# A helical minibinder on a DUF386 protein

## The starting helix and its site

The starting design was a 64-residue minibinder that lay with its second helix against a DUF386 domain-containing protein from a Kiritimatiellaceae bacterium.

Target sequence: MVLDQLAHHPLYHSLHSRFAAAFDFLVQPHLDQLESGSHILEQEFLTAIVAREHGRSLREGKLEAHERFIDIQYLISGNESIGWAPSQDLTPTAPYDAERDLIFFNEPPQTTVQLRPGDFTIFWPRDAHLPLVGEGPIHKIILKVSIET

Starting binder: QSKKEIKYYMKQYKIAQKERDKIEAKIAASDDDEENEKLEKEAPKIYFLLFLLKLKLKRLMRQQ

Here is the predicted structure of the unmutated complex.
């Protein structure tokens, strides 16, 4: 997994052919004024999800992982922590949901990382994560980047 | 066909840049809170359009 500040995004562009476009989306002016919901940047390969949610306790959520997409999760405002564990150490609660690209796990996170506004994380399929841990409103972007290059 | 698409999207990009410049000029010149609130609602739409047009052009040029 990666945790870093948006200003450092050029360091990560070589990791995937679509990361440059994903980070270019995040640096656009007025990002915080985009409407909630899905914004398709490249059909089937790159989607930005604008989320306005409320924080939850760690116990209210489950670790999740994806098989077909990499997550770039960027915090616009609020206080969010995200639980993390390597997926290989976890036991799925159910078979992979191919329609949603989701697997869930009942184990607690190995660690929790705290984000400040302007921080992002990158989660590969091997990175199980438990998002939206915190109190109050959370405004964030989730970029779904296809593992295909 | 691809050269025609590039020409079309370059034209749309220039139009969108002019609309962005108009909005920015109005924001810079205006002291009216109601007008500025309306302009701030329109600004993200034009910047997102510029992003999409730029991304589309980059993909079309890469296919050349």
């Amino acid at each position: 997994m990666v945790l870093d500040q948006l200003a450092h995004h050029p360091l990560y562009h070589s990791l995937h052919s679509r990361f440059a476009a994903a980070f270019d989306f995040l640096v656009q002016p007025h990002l915080d004024q985009l409407e909630s919901g899905s914004h398709i940047l490249e059909q089937e390969f790159l989607t930005a999800i604008v989320a306005r949610e409320h924080g939850r306790s760690l116990r209210e959520g489950k670790l999740e992982a994806h098989e077909r997409f990499i997550d770039i999760q960027y915090l616009i405002s609020g206080n969010e922590s995200i639980g993390w564990a390597p997926s290989q150490d976890l036991t799925p609660t159910a078979p992979y949901d191919a329609e949603r690209d989701l697997i869930f796990f009942n184990e607690p996170p190995q660690t929790t990382v705290q984000l400040r506004p302007g921080d992002f994380t990158i989660f590969w399929p091997r990175d199980a994560h438990l998002p939206l841990v915190g109190e109050g409103p959370i405004h964030k972007i989730i970029l779904k980047v296809s593992i295909e290059t | 066909q691809s050269k025609k698409e590039i020409k079309y999207y370059m034209k749309q990009y220039k139009i969108a840049q002019k609309e962005r410049d108009k909005i920015e000029a109005k924001i810079a010149a205006s002291d009216d809170d109601e007008e500025n609130e309306k302009l701030e609602k329109e600004a993200p739409k034009i910047y997102f359009l510029l992003f999409l047009l730029k991304l589309k052009l980059k993909r079309l040029m890469r296919q050349q």

At one end of the interface, binder Ala43, Pro44 and Tyr47 gathered around the target's His30 loop. In the middle, binder Phe48 and Phe51 covered target Phe25 and Leu41, while binder Leu52 and Leu55 also leaned on Leu41. At the far end, binder Lys58 formed a salt bridge with target Asp24, and binder Arg59 hydrogen-bonded to the backbone of target Leu41 and rested against Glu42.

The structures were computed, as was the direction of every change in binding, and no measurement confirmed them. Each variant was made from the best design so far, the incumbent, and compared with it. All edits refer to the binder.

## The aromatic residues and their neighbours

We began with F51M, which was predicted to bind far worse. The Phe51 ring had lain across target Asp24, Phe25 and Leu41, and with methionine the binder had no reliable placement. A flexible chain probably could not replace a broad, flat ring here.

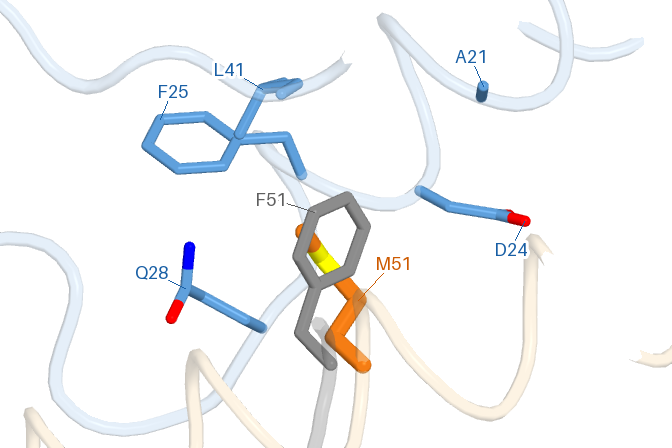
F51M near target Asp24, Phe25 and Leu41, with the old side chain gray, the new one orange and the target's residues blue. Only one of the repeated predictions is pictured each time, with dashes for its possible hydrogen bonds; the text counts only contacts that most of the models share.

Y47S also gave a much poorer predicted binder. Tyr47 had packed against target Pro29 and His30, both rings that suit an aromatic partner. Serine was presumably too short to cover them, and the modelled complex became uncertain.

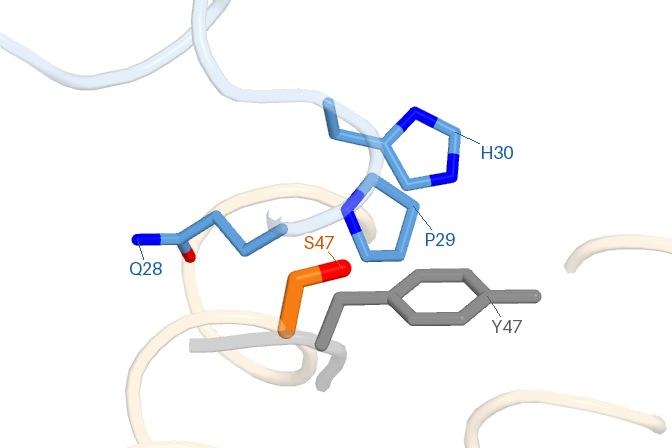
Y47S beside target Gln28, Pro29 and His30.

The next variant combined F48W, L55K and R59M, and was predicted to bind much worse. It enlarged the side chain among target Phe25, Leu34, His39 and Leu41, put a charge by Leu41, and removed the arginine that had bonded to the target backbone. Any of these could explain why no dependable pose emerged.

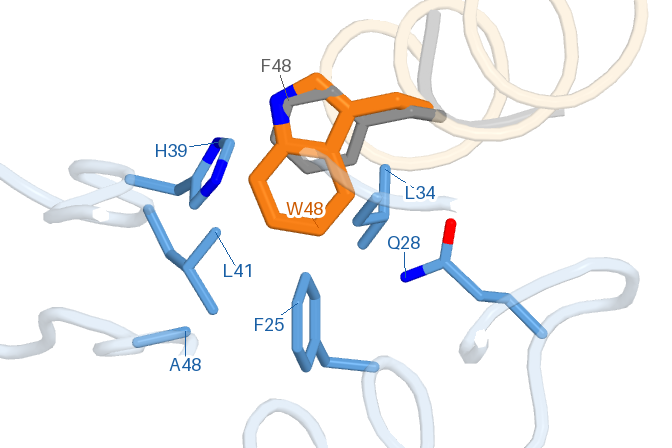
F48W, laid onto the earlier design's pose, among target Phe25, Leu34, His39 and Leu41.

With L52F, the design was a poorer predicted binder. Leu52 had met target Leu41 in a simple aliphatic contact. Phenylalanine kept the hydrophobic character but left the docking in doubt, which suggested that size or shape mattered too.

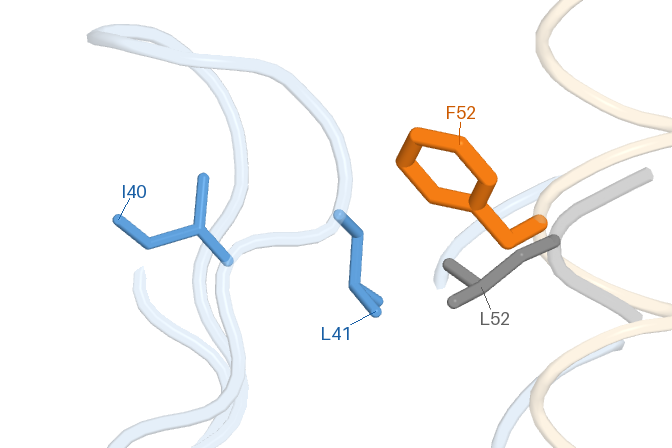
L52F next to target Ile40 and Leu41.

A43T, P44L and L55V together were predicted to bind far worse. Binder Ala43 and Pro44 had sat against target His30, with Pro44 also touching Gln33. Larger residues may have crowded that loop, or valine may have fallen short of target Leu41. Without a trustworthy structure, we could not tell.

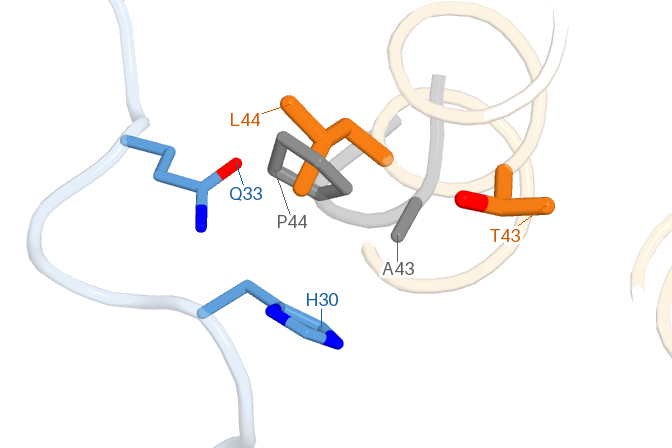
P44L and A43T facing target His30 and Gln33.

Combining Y47M, F51V and L55I made a far poorer predicted binder. The rings over target Pro29 and Phe25 were both gone, and the leucine by target Leu41 was reshaped. All the replacements were hydrophobic, yet the binder found no convincing position, so greasiness alone seemed insufficient.

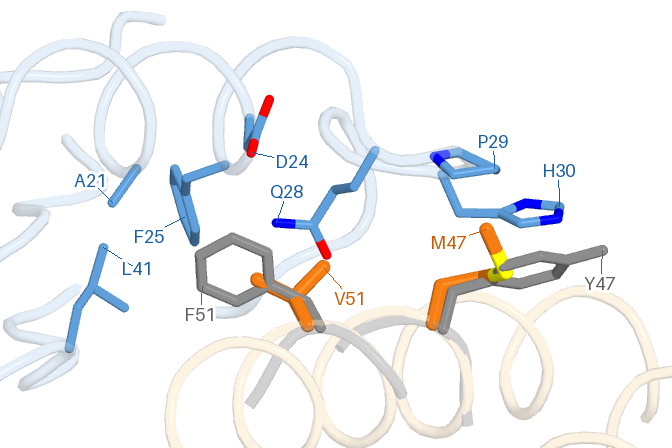
F51V and Y47M, laid onto the earlier design's pose, with target Phe25, Pro29, His30 and Leu41.

## The two ends of the interface

The R59D variant was predicted to bind far worse. Arg59 had reached the backbone of target Leu41 and lain against Glu42. Aspartate could not donate that hydrogen bond and brought a negative charge toward the glutamate, so repulsion was a plausible reason that the pose became unreliable.

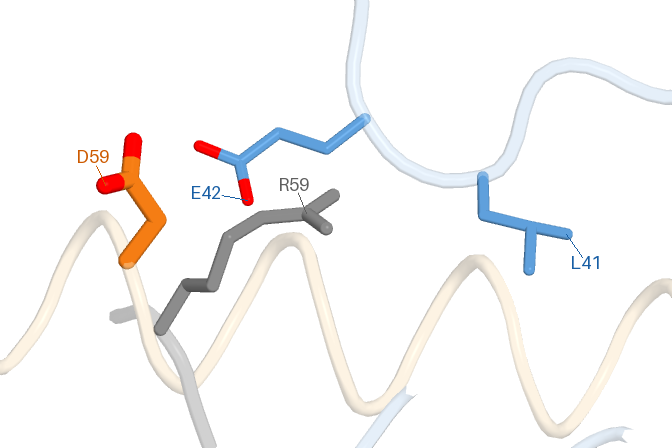
R59D near target Leu41 and Glu42.

K58A was predicted to bind about as well as the incumbent, which stayed in place. Alanine gave up the salt bridge to target Asp24 and made no lasting contact, and binder Phe48 also lost touch with target Leu34. The bridge apparently added little, as is common for ion pairs exposed to water.

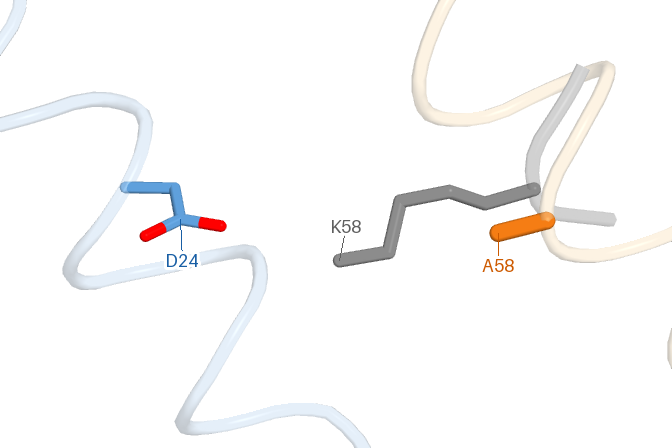
K58A opposite target Asp24.

For E40A, Y47E and L55V, the prediction was much worse binding. Binder Glu40 had only grazed target Gln33, whereas Tyr47 had covered Pro29 and His30, and Leu55 had touched Leu41. No clear binding mode remained. Trading the tyrosine ring for a carboxylate was a likely contributor, though this variant did not isolate it.

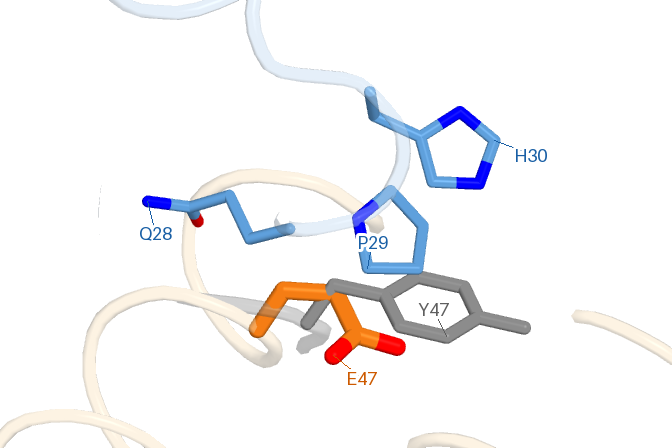
Y47E beside target Gln28, Pro29 and His30.

L55G alone produced a far poorer predicted binder, with no secure placement. Glycine removed the side chain that had packed on target Leu41. It also tends to destabilize helices, so the cost may have come from the binder's own structure as well as from the lost contact.

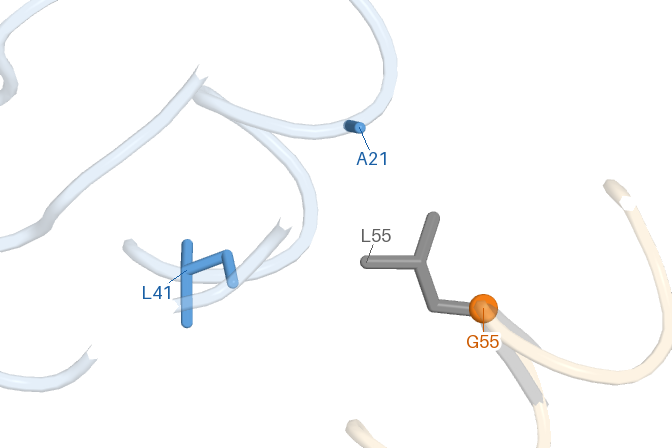
L55G, laid onto the earlier design's pose, near target Ala21 and Leu41.

## The patch around target Phe25 and Leu41

The variant carrying Y47F, F48W and F51L was predicted to bind far worse. It removed the tyrosine hydroxyl by the target's His30 loop, added bulk near target Leu34 and His39, and took away the ring over target Phe25. The pose was uncertain, as it had been in the earlier variant with Trp48, but neither tested that tryptophan alone.

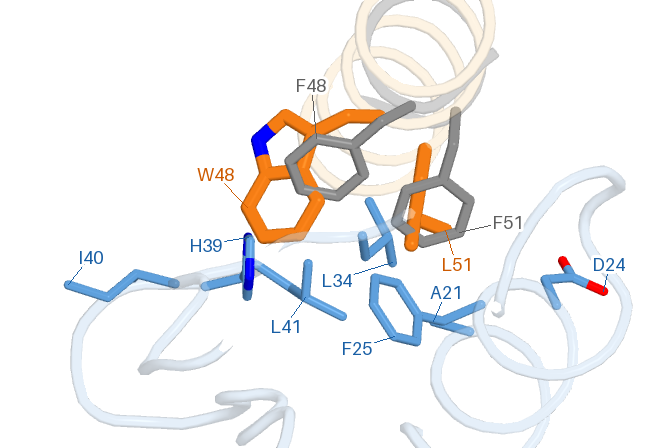
F48W and F51L with target Asp24, Phe25, Leu34, His39 and Leu41.

F51W was a much poorer predicted binder as well. Tryptophan kept an aromatic ring where Phe51 had met target Asp24, Phe25 and Leu41, yet the complex could not be modelled with confidence. Taken with the methionine result, this suggested a site closely matched to phenylalanine in size and shape.

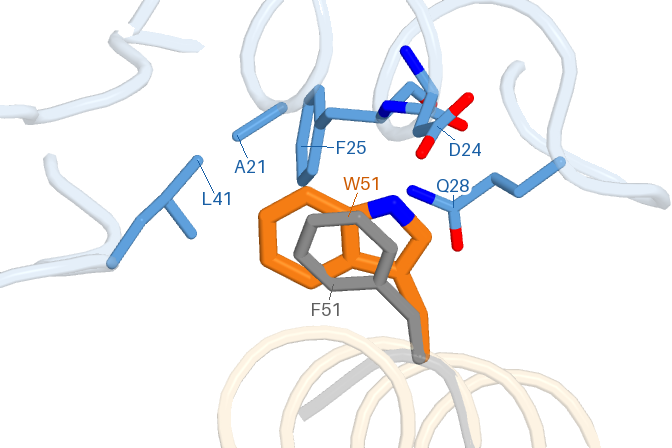
F51W near target Ala21, Asp24, Phe25 and Leu41.

L55I was predicted to bind worse, by a smaller margin than glycine. Isoleucine has the same volume as the leucine that had touched target Leu41, but it branches next to the backbone and suits helices less well. Either difference might explain the doubtful docking.

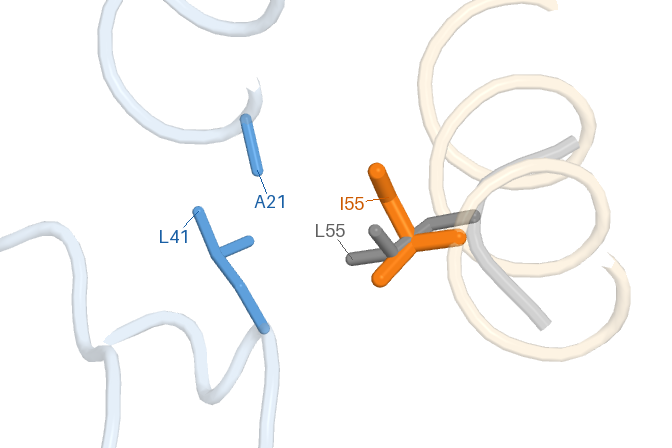
L55I beside target Ala21 and Leu41.

F48M was predicted to bind far better, and it became the incumbent. Met48 kept the partners of Phe48: target Phe25, Leu34, His39 and Leu41. The contacts changed around it. Binder Glu24, on the first helix, gained a hydrogen bond to target His30, binder Pro44 reached target Leu34, and binder Phe51 reached target Ala21. Binder Leu55, meanwhile, lost its packing on target Leu41.

A slimmer, flexible side chain may have fitted this hydrophobic spot more easily and let the whole binder settle. The same swap had been costly at position 51, just one helical turn away.

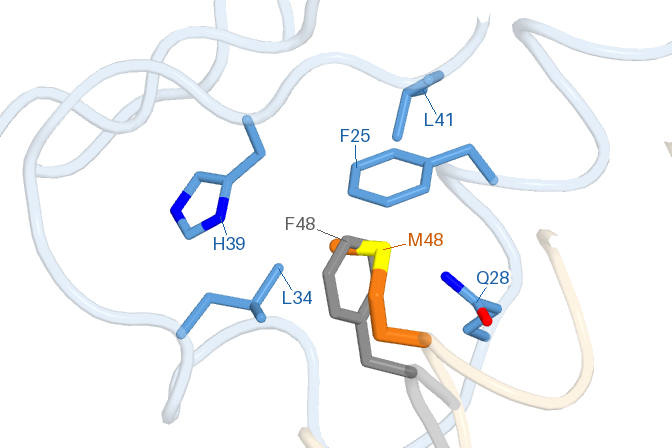
F48M among target Phe25, Gln28, Leu34, His39 and Leu41.

## The rim together with the core

On the Met48 background, E40N, F51M and R59H gave a far poorer predicted binder. In the incumbent, Glu40 packed on target Gln33, and Arg59 paired with target Glu42 while lying near the like-charged Arg18. Phe51 spanned target Ala21, Asp24, Phe25, Gln28 and Leu41. The loss of a reliable pose echoed F51M alone, though the other edits may have contributed.

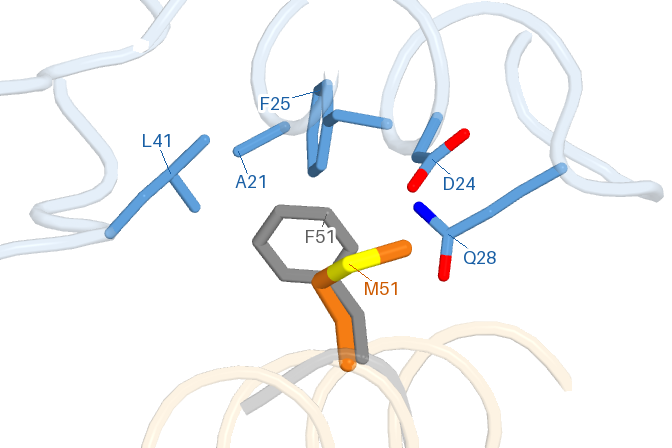
F51M, laid onto the earlier design's pose, with target Ala21, Asp24, Phe25, Gln28 and Leu41.

E24L, E40V and L55D were predicted to bind much worse in combination. Leucine could not keep binder Glu24's hydrogen bond to target His30, and valine shortened the side chain at target Gln33. Leu55 now only brushed target Ala21, Leu41 and Glu42, but aspartate put an acid into that nonpolar and acidic neighbourhood. The resulting model was too uncertain to separate these effects.

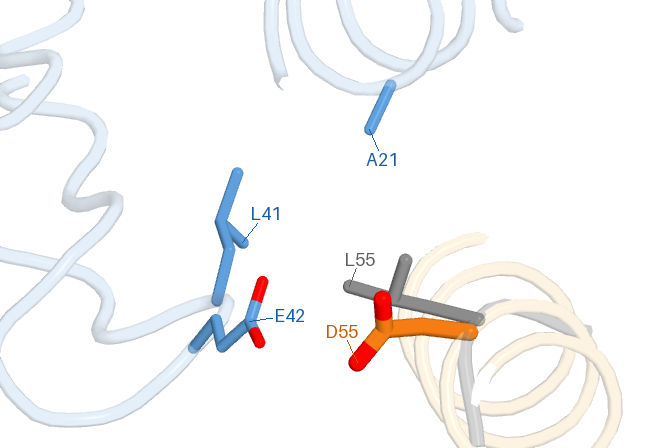
L55D, laid onto the earlier design's pose, near target Ala21, Leu41 and Glu42.

Y47S, F51M and L52V likewise made a far poorer predicted binder, again without a credible placement. The edits thinned the cover over target Pro29, His30, Phe25 and Leu41. The first two had each been costly alone in the starting design, so the outcome said little about valine.

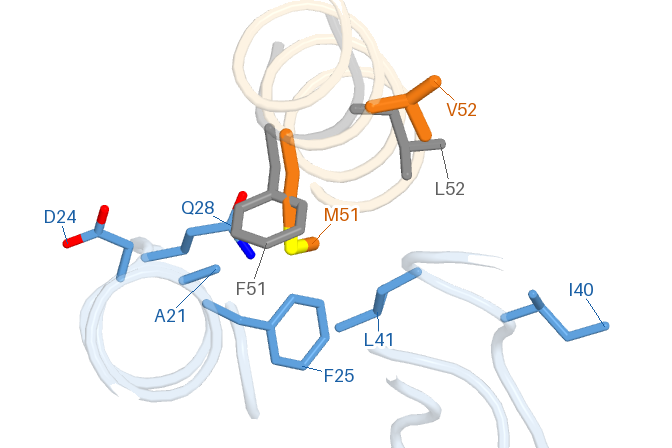
F51M and L52V, laid onto the earlier design's pose, with target Phe25, Ile40 and Leu41.

With E34V, P44A and R59K, the design was predicted to bind better, and all three edits passed into the new incumbent. Binder position 34 had no steady contact before or after. Ala44 stayed on target His30 and Gln33 but no longer reached Leu34, while binder Lys41 picked up Gln33. Lys59 held no persistent contact, giving up both the salt bridge to target Glu42 and the close approach to Arg18.

Replacing a proline may have steadied the helix, and moving away from Arg18 may have eased repulsion. The contacts did not clearly explain the gain, and no single edit could be credited.

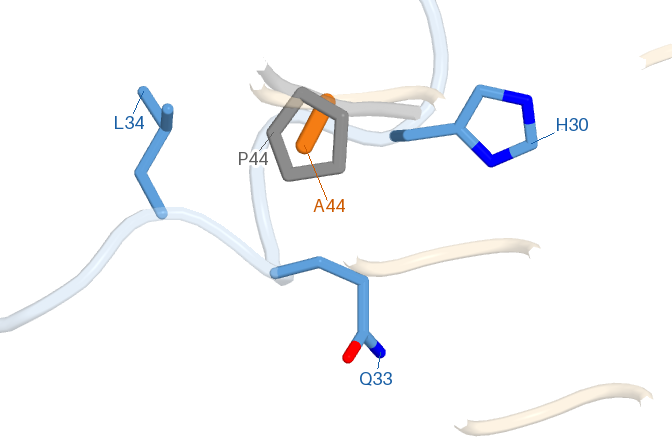
P44A beside target His30, Gln33 and Leu34.

E40Q, F51K and L52M were then predicted to bind far worse. Glu40 had packed on target His30 and Gln33, and Leu52 on target Leu41, and both received fairly conservative replacements. Lysine, however, put a charge where Phe51 had covered target Phe25 and Leu41. That was the likeliest reason the binder could no longer be placed reliably, although it was not tested alone.

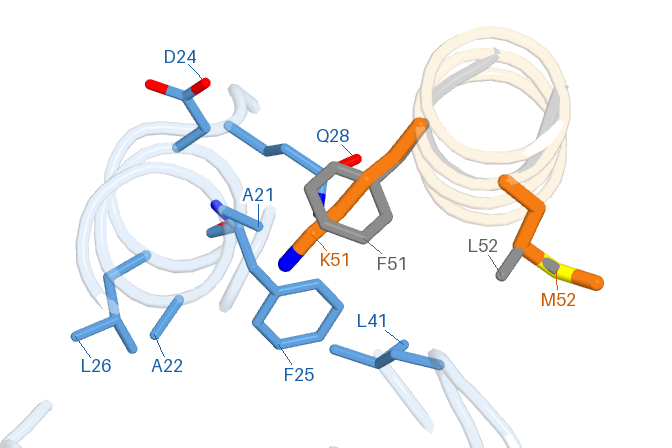
F51K and L52M, laid onto the earlier design's pose, with target Ala21, Asp24, Phe25 and Leu41.

## The interface as a whole

The best design carried F48M together with E34V, P44A and R59K. It was predicted to bind far better than the start, with a confidently modelled interface in which Met48 also made a backbone hydrogen bond with target Gln28.

Final binder: QSKKEIKYYMKQYKIAQKERDKIEAKIAASDDDVENEKLEKEAAKIYMLLFLLKLKLKKLMRQQ

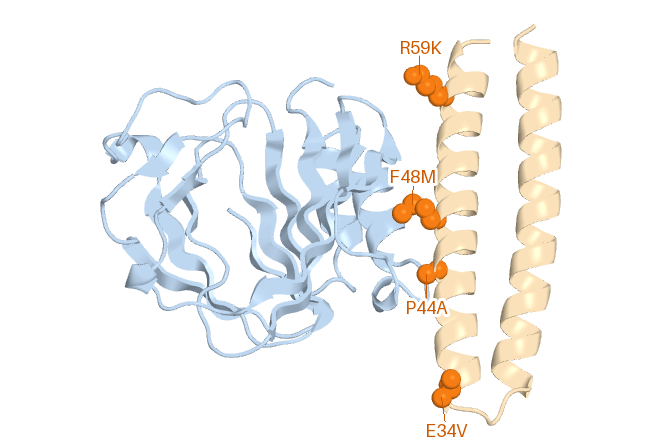
The whole final complex, with the target pale blue, the binder pale orange and the side chains that differ from the start as orange spheres.

The predictions favored a closely fitted hydrophobic core over target Phe25 and Leu41. That meant flexible methionine at binder position 48, phenylalanine at 51 and leucine at 52. Leucine was also preferred at 55, despite its light contact once Met48 was in place.

At the target's Pro29 and His30 loop, they favored the tyrosine ring at binder position 47, with small residues at 43 and 44. Binder Glu24, Glu40 and Lys41 completed the rim at target His30 and Gln33, although none was tested alone. The salt bridges to target Asp24 and Glu42 appeared dispensable.

The changes to avoid, by these predictions, were any of the tested replacements for Phe51, a small polar residue at 47, a larger ring at 52, glycine or isoleucine at 55, and aspartate at 59 near target Glu42. Tryptophan at 48 and charges at 51 or 55 also looked unfavorable, though they appeared only alongside other edits.